The target was a FLYWCH-type domain-containing protein from Ditrysia, possibly a single domain of it.

Target sequence: MLLGLEDPPAVYVPSRTGKALLLHEGYTFYLKNLQSFGRKQWYCSSRDMAGCRADVITAPSKTGDGDILFLVRGRHIHRPPNYYFTPDGKYVRRKDIYHRYR

Starting antibody Fv (heavy chain H: and light chain L:, each numbered sequentially): VH: QVQLVQSGAEVKKPGSSVKVSCKASGGIFSYYGYHWVRQAPGQGLEWMGGILAVLGRADYNQRFKGRVTITADESTSTAYMELSSLRSEDTAVYYCARETLEFPKSGVIDYWGQGTLVTVSS VL: DIVMTQTPLSLSVTPGQPASISCRSSQSLVKGNLPVNLHWYLQKPGQSPQLLIYFVSNRASGVPDRFSGSGSGTDFTLKISRVEAEDVGVYYCMQISLTSATFGQGTKLEIK

Backbone model:
């Protein structure tokens, strides 16, 4: 998906380690690469474990007011994980019911 | 399928300007980064700058600051590089090049035009 | 600005022998855990440049496995395990940043 003049803003959340994650449609994405023209490429956080190939490229906005979604591609092969904010403000994934007690 | 076709060779006098064109096919023109790279006779490759039209953004090598202008025309799928105040040292082959968005090379320069010889002589 | 320095600038190799080309950056290209944005191009005589290696060590499509890239930080290497006649040309390393790009000076490979 490509974007025009009314570009949706990129939204970031801090991971468990404090590194920025891109948040899009309930999915998180980790920074994969830096590109020309100030762009950044983000892979779905489930890429290594589940093989999800969805990715996003963000870019600086034309106005300088943060980043925009430049390119969103691929389909997620999984549902959005359940996430919550920790008391210290990190955005973390809840484990599934087989591996934890709530 | 991706093609970058550049304008023909030019002979220019010192002090004048040259504008080289690069017509692109394969994909939606405005969403790819286009780069300009020159090569003087017997010399190496030198990045001059690039443009990504959908962002309204051009970035330049500071060595050419004030002399190079890179533009794009979406309606004709054509990138342009204009170099002003030409000197004999600007005699070179000028290449345009395009990024790929294809995984796993996304963002890498992977397609090149045929080059345009610009000769600056009195 | 980042300066890319290649050595040697010229290399003459007997067919079947290995070749090694060094590329050094004036500052580290490492940014955390991210892939290093360093690439190698080959320009064969009379041709436009073509992508050979991307992100330090990945071969572009159609590039033989006798080509390999390695390195980190400021020091990067392109190796050809067994040089063939078709490998003649000028090899360039290139770094890409968010706002610019820089080529090395090039290394001319010739057959002895």
């Amino acid at each position: 998906m490509l974007l025009g003049l009314e570009d949706p803003p990129a939204v970031y959340v801090p991971s468990r380690t404090g590194k920025a994650l891109l948040l899009h449609e309930g999915y998180t994405f980790y920074l994969k690469n830096l590109q020309s023209f100030g762009r950044k490429q983000w892979y779905c956080s489930s890429r290594d474990m589940a093989g999800c190939r969805a990715d996003v490229i963000t870019a600086p906005s034309k106005t300088g007011d943060g980043d925009i979604l430049f390119l969103v591609r691929g389909r997620h092969i999984h549902r959005p994980p359940n996430y919550y904010f920790t008391p210290d403000g990190k955005y973390v994934r809840r484990k599934d019911i087989y591996h934890r007690y709530r | 399928q991706v093609q970058l076709v550049q304008s023909g060779a030019e002979v220019k006098k010192p002090g004048s300007s040259v504008k080289v064109s690069c017509k692109a096919s394969g994909g939606i023109f405005s969403y790819y980064g286009y780069h300009w790279v020159r090569q003087a006779p017997g010399q190496g490759l030198e990045w001059m700058g690039g443009i990504l039209a959908v962002l309204g953004r051009a970035d330049y090598n500071q060595r050419f600051k004030g002399r190079v202008t890179i533009t794009a025309d979406e309606s004709t799928s054509t990138a342009y590089m204009e170099l002003s105040s030409l000197r004999s040292e600007d005699t070179a082959v000028y290449y345009c090049a395009r990024e790929t968005l294809e995984f796993p090379k996304s963002g890498v320069i992977d397609y090149w035009g045929q080059g345009t010889l610009v000769t600056v002589s009195s | 600005d980042i300066v890319m320095t290649q050595t040697p600038l010229s290399l003459s190799v007997t067919p079947g022998q290995p070749a090694s080309i060094s590329c050094r950056s004036s500052q580290s290209l490492v940014k955390g855990n991210l892939p290093v944005n360093l690439h190698w191009y080959l320009q064969k005589p009379g041709q436009s440049p073509q992508l050979l290696i991307y992100f330090v060590s990945n071969r572009a499509s159609g590039v033989p496995d006798r080509f390999s890239g390695s390195g980190s930080g400021t020091d990067f290497t392109l190796k050809i395990s067994r040089v063939e006649a078709e490998d003649v040309g000028v090899y360039y390393c290139m770094q890409i940043s968010l706002t610019s790009a820089t080529f090395g000076q090039g290394t001319k490979l010739e057959i002895k």

All structures and effects on binding described here were computed, not measured.

## Trial 1: H:Ile51

Leucine was tried in place of H:Ile51, a CDR-H2 residue that only grazed target Phe37. The variant ranked about level with the starting design, which remained the incumbent. Leucine made equally little contact with Phe37, so rearranging this aliphatic side chain probably mattered little. A new contact between L:Ile96 and target Ser36 brought no evident benefit.

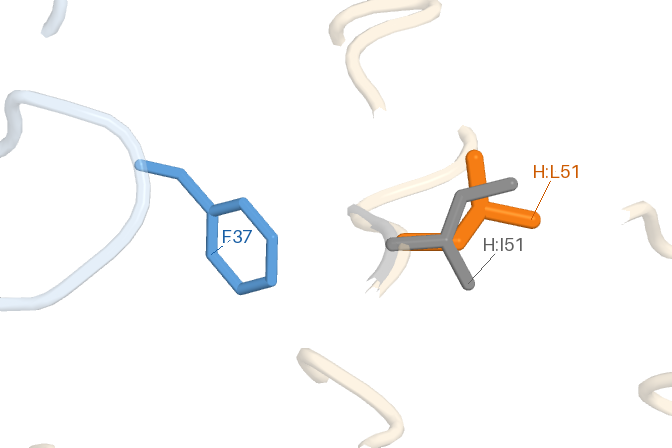
Leucine (orange) in place of H:Ile51 (gray), with target Phe37 in blue. The close-ups each come from a single predicted structure, whose polar contacts are dashed; the text follows the consensus of the predictions, so the two can differ.

## Trial 2: H:Gly107

Histidine went in place of H:Gly107 in CDR-H3, where glycine had lightly brushed target Gln35. Binding was predicted to be far worse. The model could not place the variant reliably, so its contacts were unknown. A ring may have been too bulky here, or the loop may have needed glycine's backbone freedom.

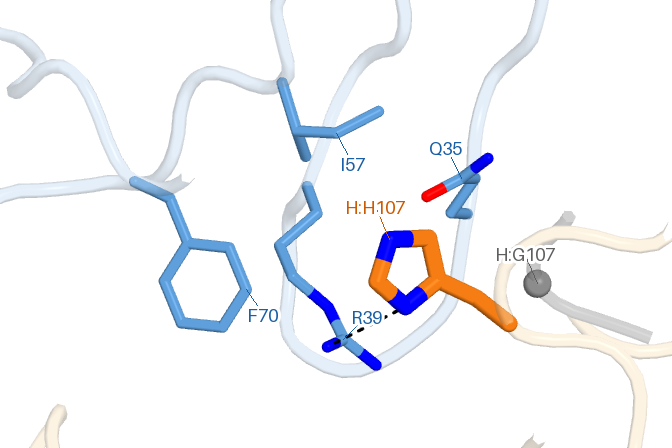
Histidine in place of H:Gly107, with target Gln35, Arg39, Ile57 and Phe70.

## Trial 3: H:Val54

This trial put aspartate in place of H:Val54, which rested against target Phe70 from CDR-H2. The variant ranked higher and became the incumbent. Aspartate kept the Phe70 contact but sat near the like charge of target Asp7, and H:Tyr31 lost its contact with target Leu3. These contacts did not explain the gain, although the site may favor a polar side chain.

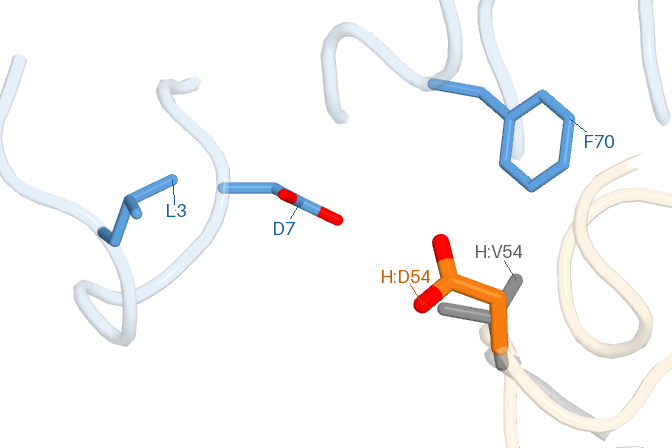
Aspartate in place of H:Val54, with target Leu3, Asp7 and Phe70.

## Trial 4: H:Tyr31

In CDR-H1, histidine was placed where H:Tyr31 had made only marginal contact with target Phe70 in the incumbent. By the model, this variant was far less likely to bind. No dependable binding arrangement emerged. The old contact seemed too slight to explain the loss; the larger ring may have supported the loop or sheltered a nonpolar patch.

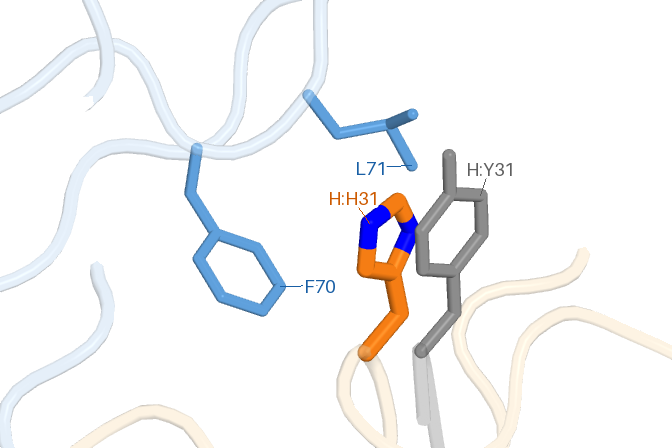
Histidine in place of H:Tyr31, with target Phe70 and Leu71.

## Trial 5: H:Gly33

Leucine in place of H:Gly33 added a branched side chain to CDR-H1, at a position just touching target Phe37. The substitution was predicted to destabilize the complex severely. The binding geometry was left uncertain. Since H:His35 and H:Leu52 already lay against Phe37, there was plausibly no room for leucine.

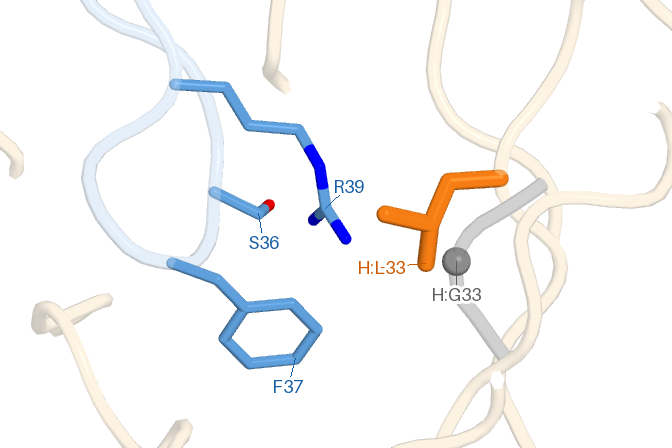
Leucine in place of H:Gly33, with target Ser36, Phe37 and Arg39.

## Trial 6: H:Phe103

Tyrosine was tested in place of H:Phe103, the CDR-H3 ring lying against target Tyr43. It ranked far below the incumbent. The predicted complex was too uncertain to read contacts from. Tyrosine adds only a hydroxyl, so a polar group at the ring's tip may have been poorly accommodated.

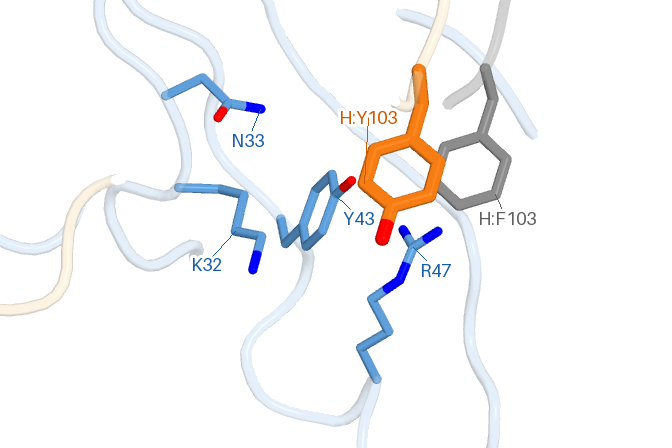
Tyrosine in place of H:Phe103, with target Lys32, Asn33, Tyr43 and Arg47.

## Trial 7: H:Gly50

The substitution was isoleucine in place of H:Gly50, a CDR-H2 residue at the fringe of target Phe37. It was expected to hurt binding greatly. No trustworthy placement of the antibody resulted. As at H:Gly33, added bulk may have crowded the space that received the target's ring.

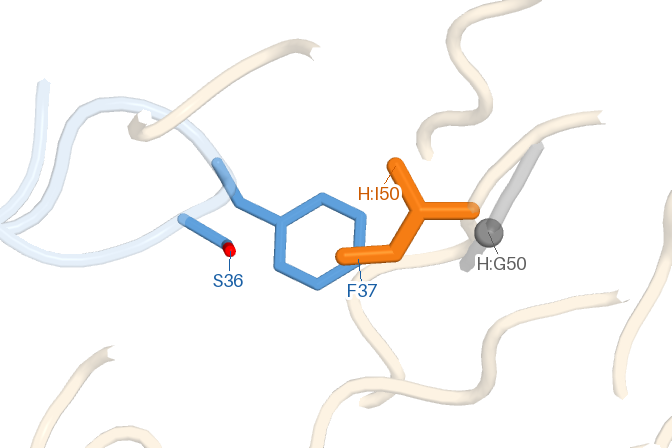
Isoleucine in place of H:Gly50, overlaid on the earlier design's pose, with target Ser36 and Phe37.

## Trial 8: H:Leu101

Phenylalanine went in place of H:Leu101 in CDR-H3, whose backbone hydrogen-bonded to target Arg73. The variant was predicted to bind far worse. Yet that bond survived, and the ring met target Leu71. Elsewhere, H:Leu55 reached target Arg39, while H:Glu99 and L:Ile96 engaged target Ser36. The added contacts did not account for the loss, though fitting the ring may have strained the loop.

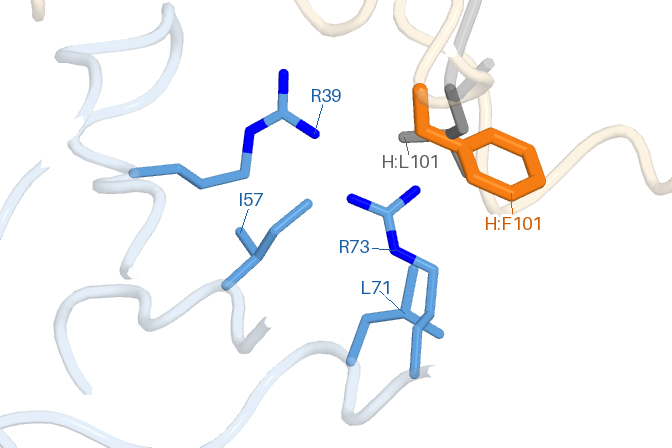
Phenylalanine in place of H:Leu101, with target Arg39, Ile57, Leu71 and Arg73.

## Trial 9: L:Leu98

Glutamine was tried in place of L:Leu98 in CDR-L3. The leucine had nestled against target Leu34 and Gly38, its backbone hydrogen-bonded to that of target Phe37 and Gly38. The substitution was predicted to stabilize the complex and joined H:Asp54 in the incumbent.

Glutamine retained those contacts and added side-chain hydrogen bonds to the backbone of target Gly38 and Arg39. Hydrogen bonds also appeared from H:Glu99 to target Ser36 and from L:Asn37 to target Asn33. The amide probably helped by filling similar space while pairing with backbone groups that leucine could not satisfy.

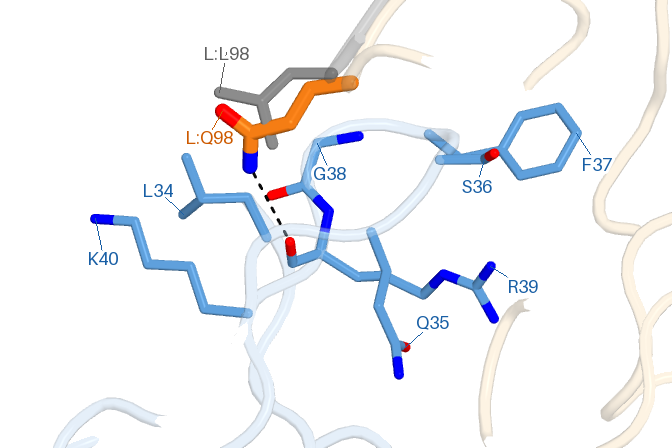
Glutamine in place of L:Leu98, with the target stretch from Leu34 to Lys40.

## Trial 10: H:Phe103

Tryptophan in place of H:Phe103 enlarged the ring that lay against target Tyr43. Predicted binding was essentially unchanged, and the incumbent kept phenylalanine. Tryptophan stayed against Tyr43, hydrogen-bonded to it and reached target Arg53, without net benefit. Its acceptance suggested that size alone had not been tyrosine's problem, although that trial used an earlier incumbent.

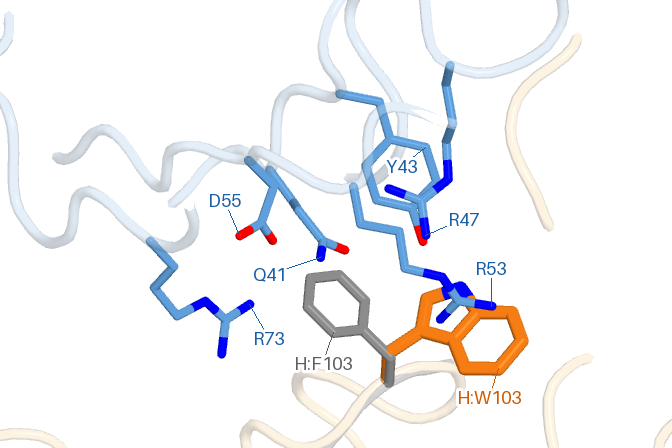
Tryptophan in place of H:Phe103, with target residues including Tyr43, Arg47 and Arg53.

## Trial 11: H:Asp54

Lysine in place of H:Asp54 reversed the charge of the CDR-H2 residue touching target Phe70. This variant was predicted to bind better and took over as the incumbent. Lysine preserved the Phe70 contact and formed a salt bridge with target Asp7, while H:Tyr31 settled against Phe70. Lysine likely suited both neighbors, offering its hydrocarbon stem to the ring and its positive tip to the carboxylate. Charge could not be the whole story, since aspartate had outranked valine.

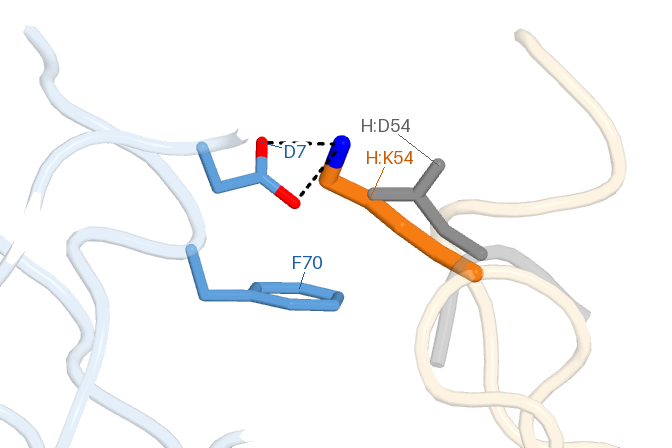
Lysine in place of H:Asp54, with target Asp7 and Phe70.

## Trial 12: H:Gly56

Aspartate was put in place of H:Gly56, a CDR-H2 residue that scarcely reached target Lys62. The ranking hardly moved, so glycine stayed. Aspartate leaned against Lys62 without forming a salt bridge, and this probably peripheral contact seemed to add little.

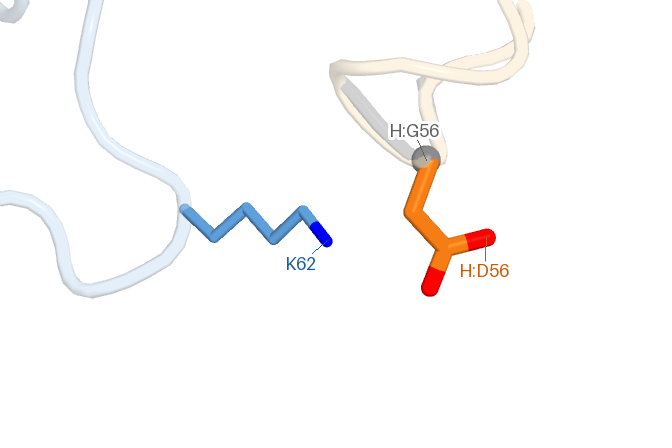
Aspartate in place of H:Gly56, with target Lys62.

## Trial 13: L:Asn37

In CDR-L1, serine went in place of L:Asn37, which hydrogen-bonded to target Asn33 and the backbone of target Leu34. By the model, the variant was about as likely to bind, and the incumbent stood. Serine made no consistent contact with the target. The lost bonds may have contributed little overall, as can happen when water satisfies the same groups.

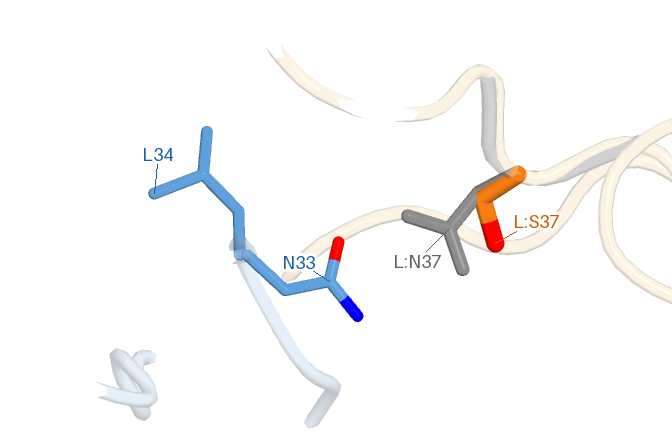
Serine in place of L:Asn37, with target Asn33 and Leu34.

## Trial 14: H:Gly107

Tyrosine was tested in place of H:Gly107, still in faint contact with target Gln35. The variant ranked lower and was set aside. The ring lay against target Gln35, Arg39 and Ile57, and L:Pro35 and L:Ile96 gained contacts with target Asn33 and Ser36, respectively. However, neighboring H:Ser106 lost its hydrogen bonds to target Gln35 and Arg73. Together with the histidine result, this suggested that bulk here disturbed the fit of CDR-H3.

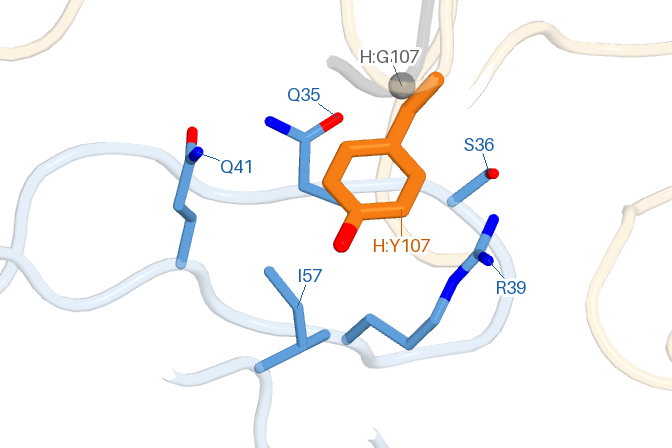
Tyrosine in place of H:Gly107, with target Gln35, Ser36, Arg39, Gln41 and Ile57.

## Trial 15: L:Leu34

Valine in place of L:Leu34 shortened a CDR-L1 side chain that touched target Leu31, Lys32 and Leu34. It was expected neither to help nor to hurt appreciably, and was not carried forward. Valine held the same contacts and added target Asn33, so either aliphatic residue apparently covered this strand adequately.

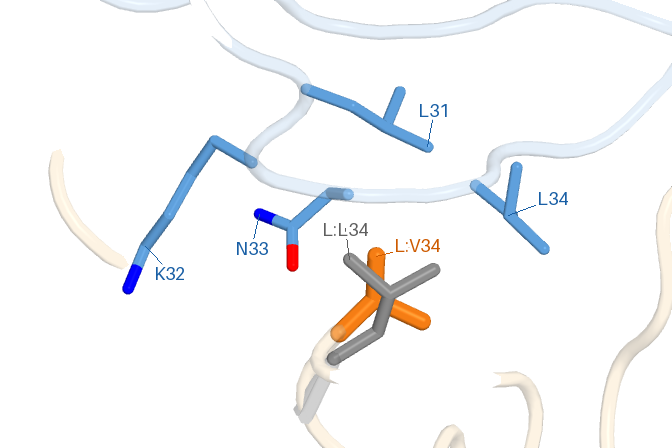
Valine in place of L:Leu34, with target Leu31, Lys32, Asn33 and Leu34.

## The resulting design

The best design was the incumbent from trial 11, with lysine in place of H:Val54 and glutamine in place of L:Leu98. It ranked far higher than the start, and its interface was predicted with confidence.

Final sequence: VH: QVQLVQSGAEVKKPGSSVKVSCKASGGIFSYYGYHWVRQAPGQGLEWMGGILAKLGRADYNQRFKGRVTITADESTSTAYMELSSLRSEDTAVYYCARETLEFPKSGVIDYWGQGTLVTVSS VL: DIVMTQTPLSLSVTPGQPASISCRSSQSLVKGNLPVNLHWYLQKPGQSPQLLIYFVSNRASGVPDRFSGSGSGTDFTLKISRVEAEDVGVYYCMQISQTSATFGQGTKLEIK

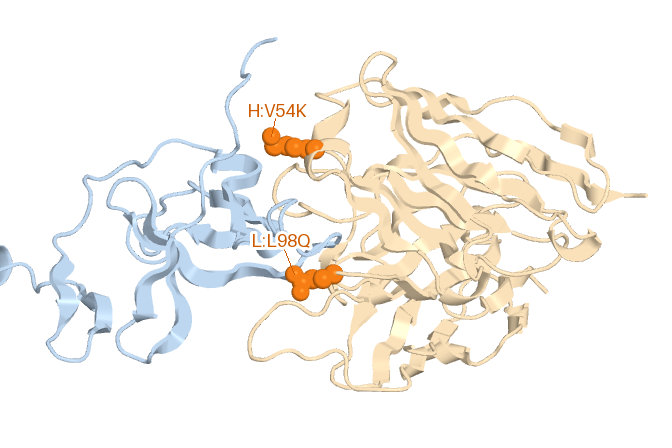
The whole final complex, with the target pale blue, the binder pale orange and side chains differing from the start as orange spheres.

## What the predictions favored

The modelled interface centered on the target's Leu31 to Arg39 stretch and its Phe70 to Arg73 strand. H:His35, H:Leu52, H:Arg57 and H:Asp59 surrounded target Phe37, while H:Tyr31, H:Leu52 and H:Leu55 gave target Phe70 aromatic and aliphatic cover. Acidic H:Glu99 paired with target Arg39, and small, polar H:Ser106 bonded to target Gln35 and Arg73. Of these, only H:Tyr31 was varied.

The predictions favored side chains that kept existing packing while reaching a polar partner: lysine at H:54 for target Asp7, and glutamine at L:98 for the backbone of target Gly38 and Arg39. They accepted phenylalanine or tryptophan at H:103, leucine or valine at L:34, and the substitutions tried at H:51, H:56 and L:37.

They disfavored bulky replacements for H:Gly33, H:Gly50 and H:Gly107, as well as histidine at H:31, phenylalanine at H:101 and tyrosine at H:103. Extra contacts alone did not raise the ranking; leaving room for target Phe37 and preserving the fit of CDR-H3 appeared to matter more.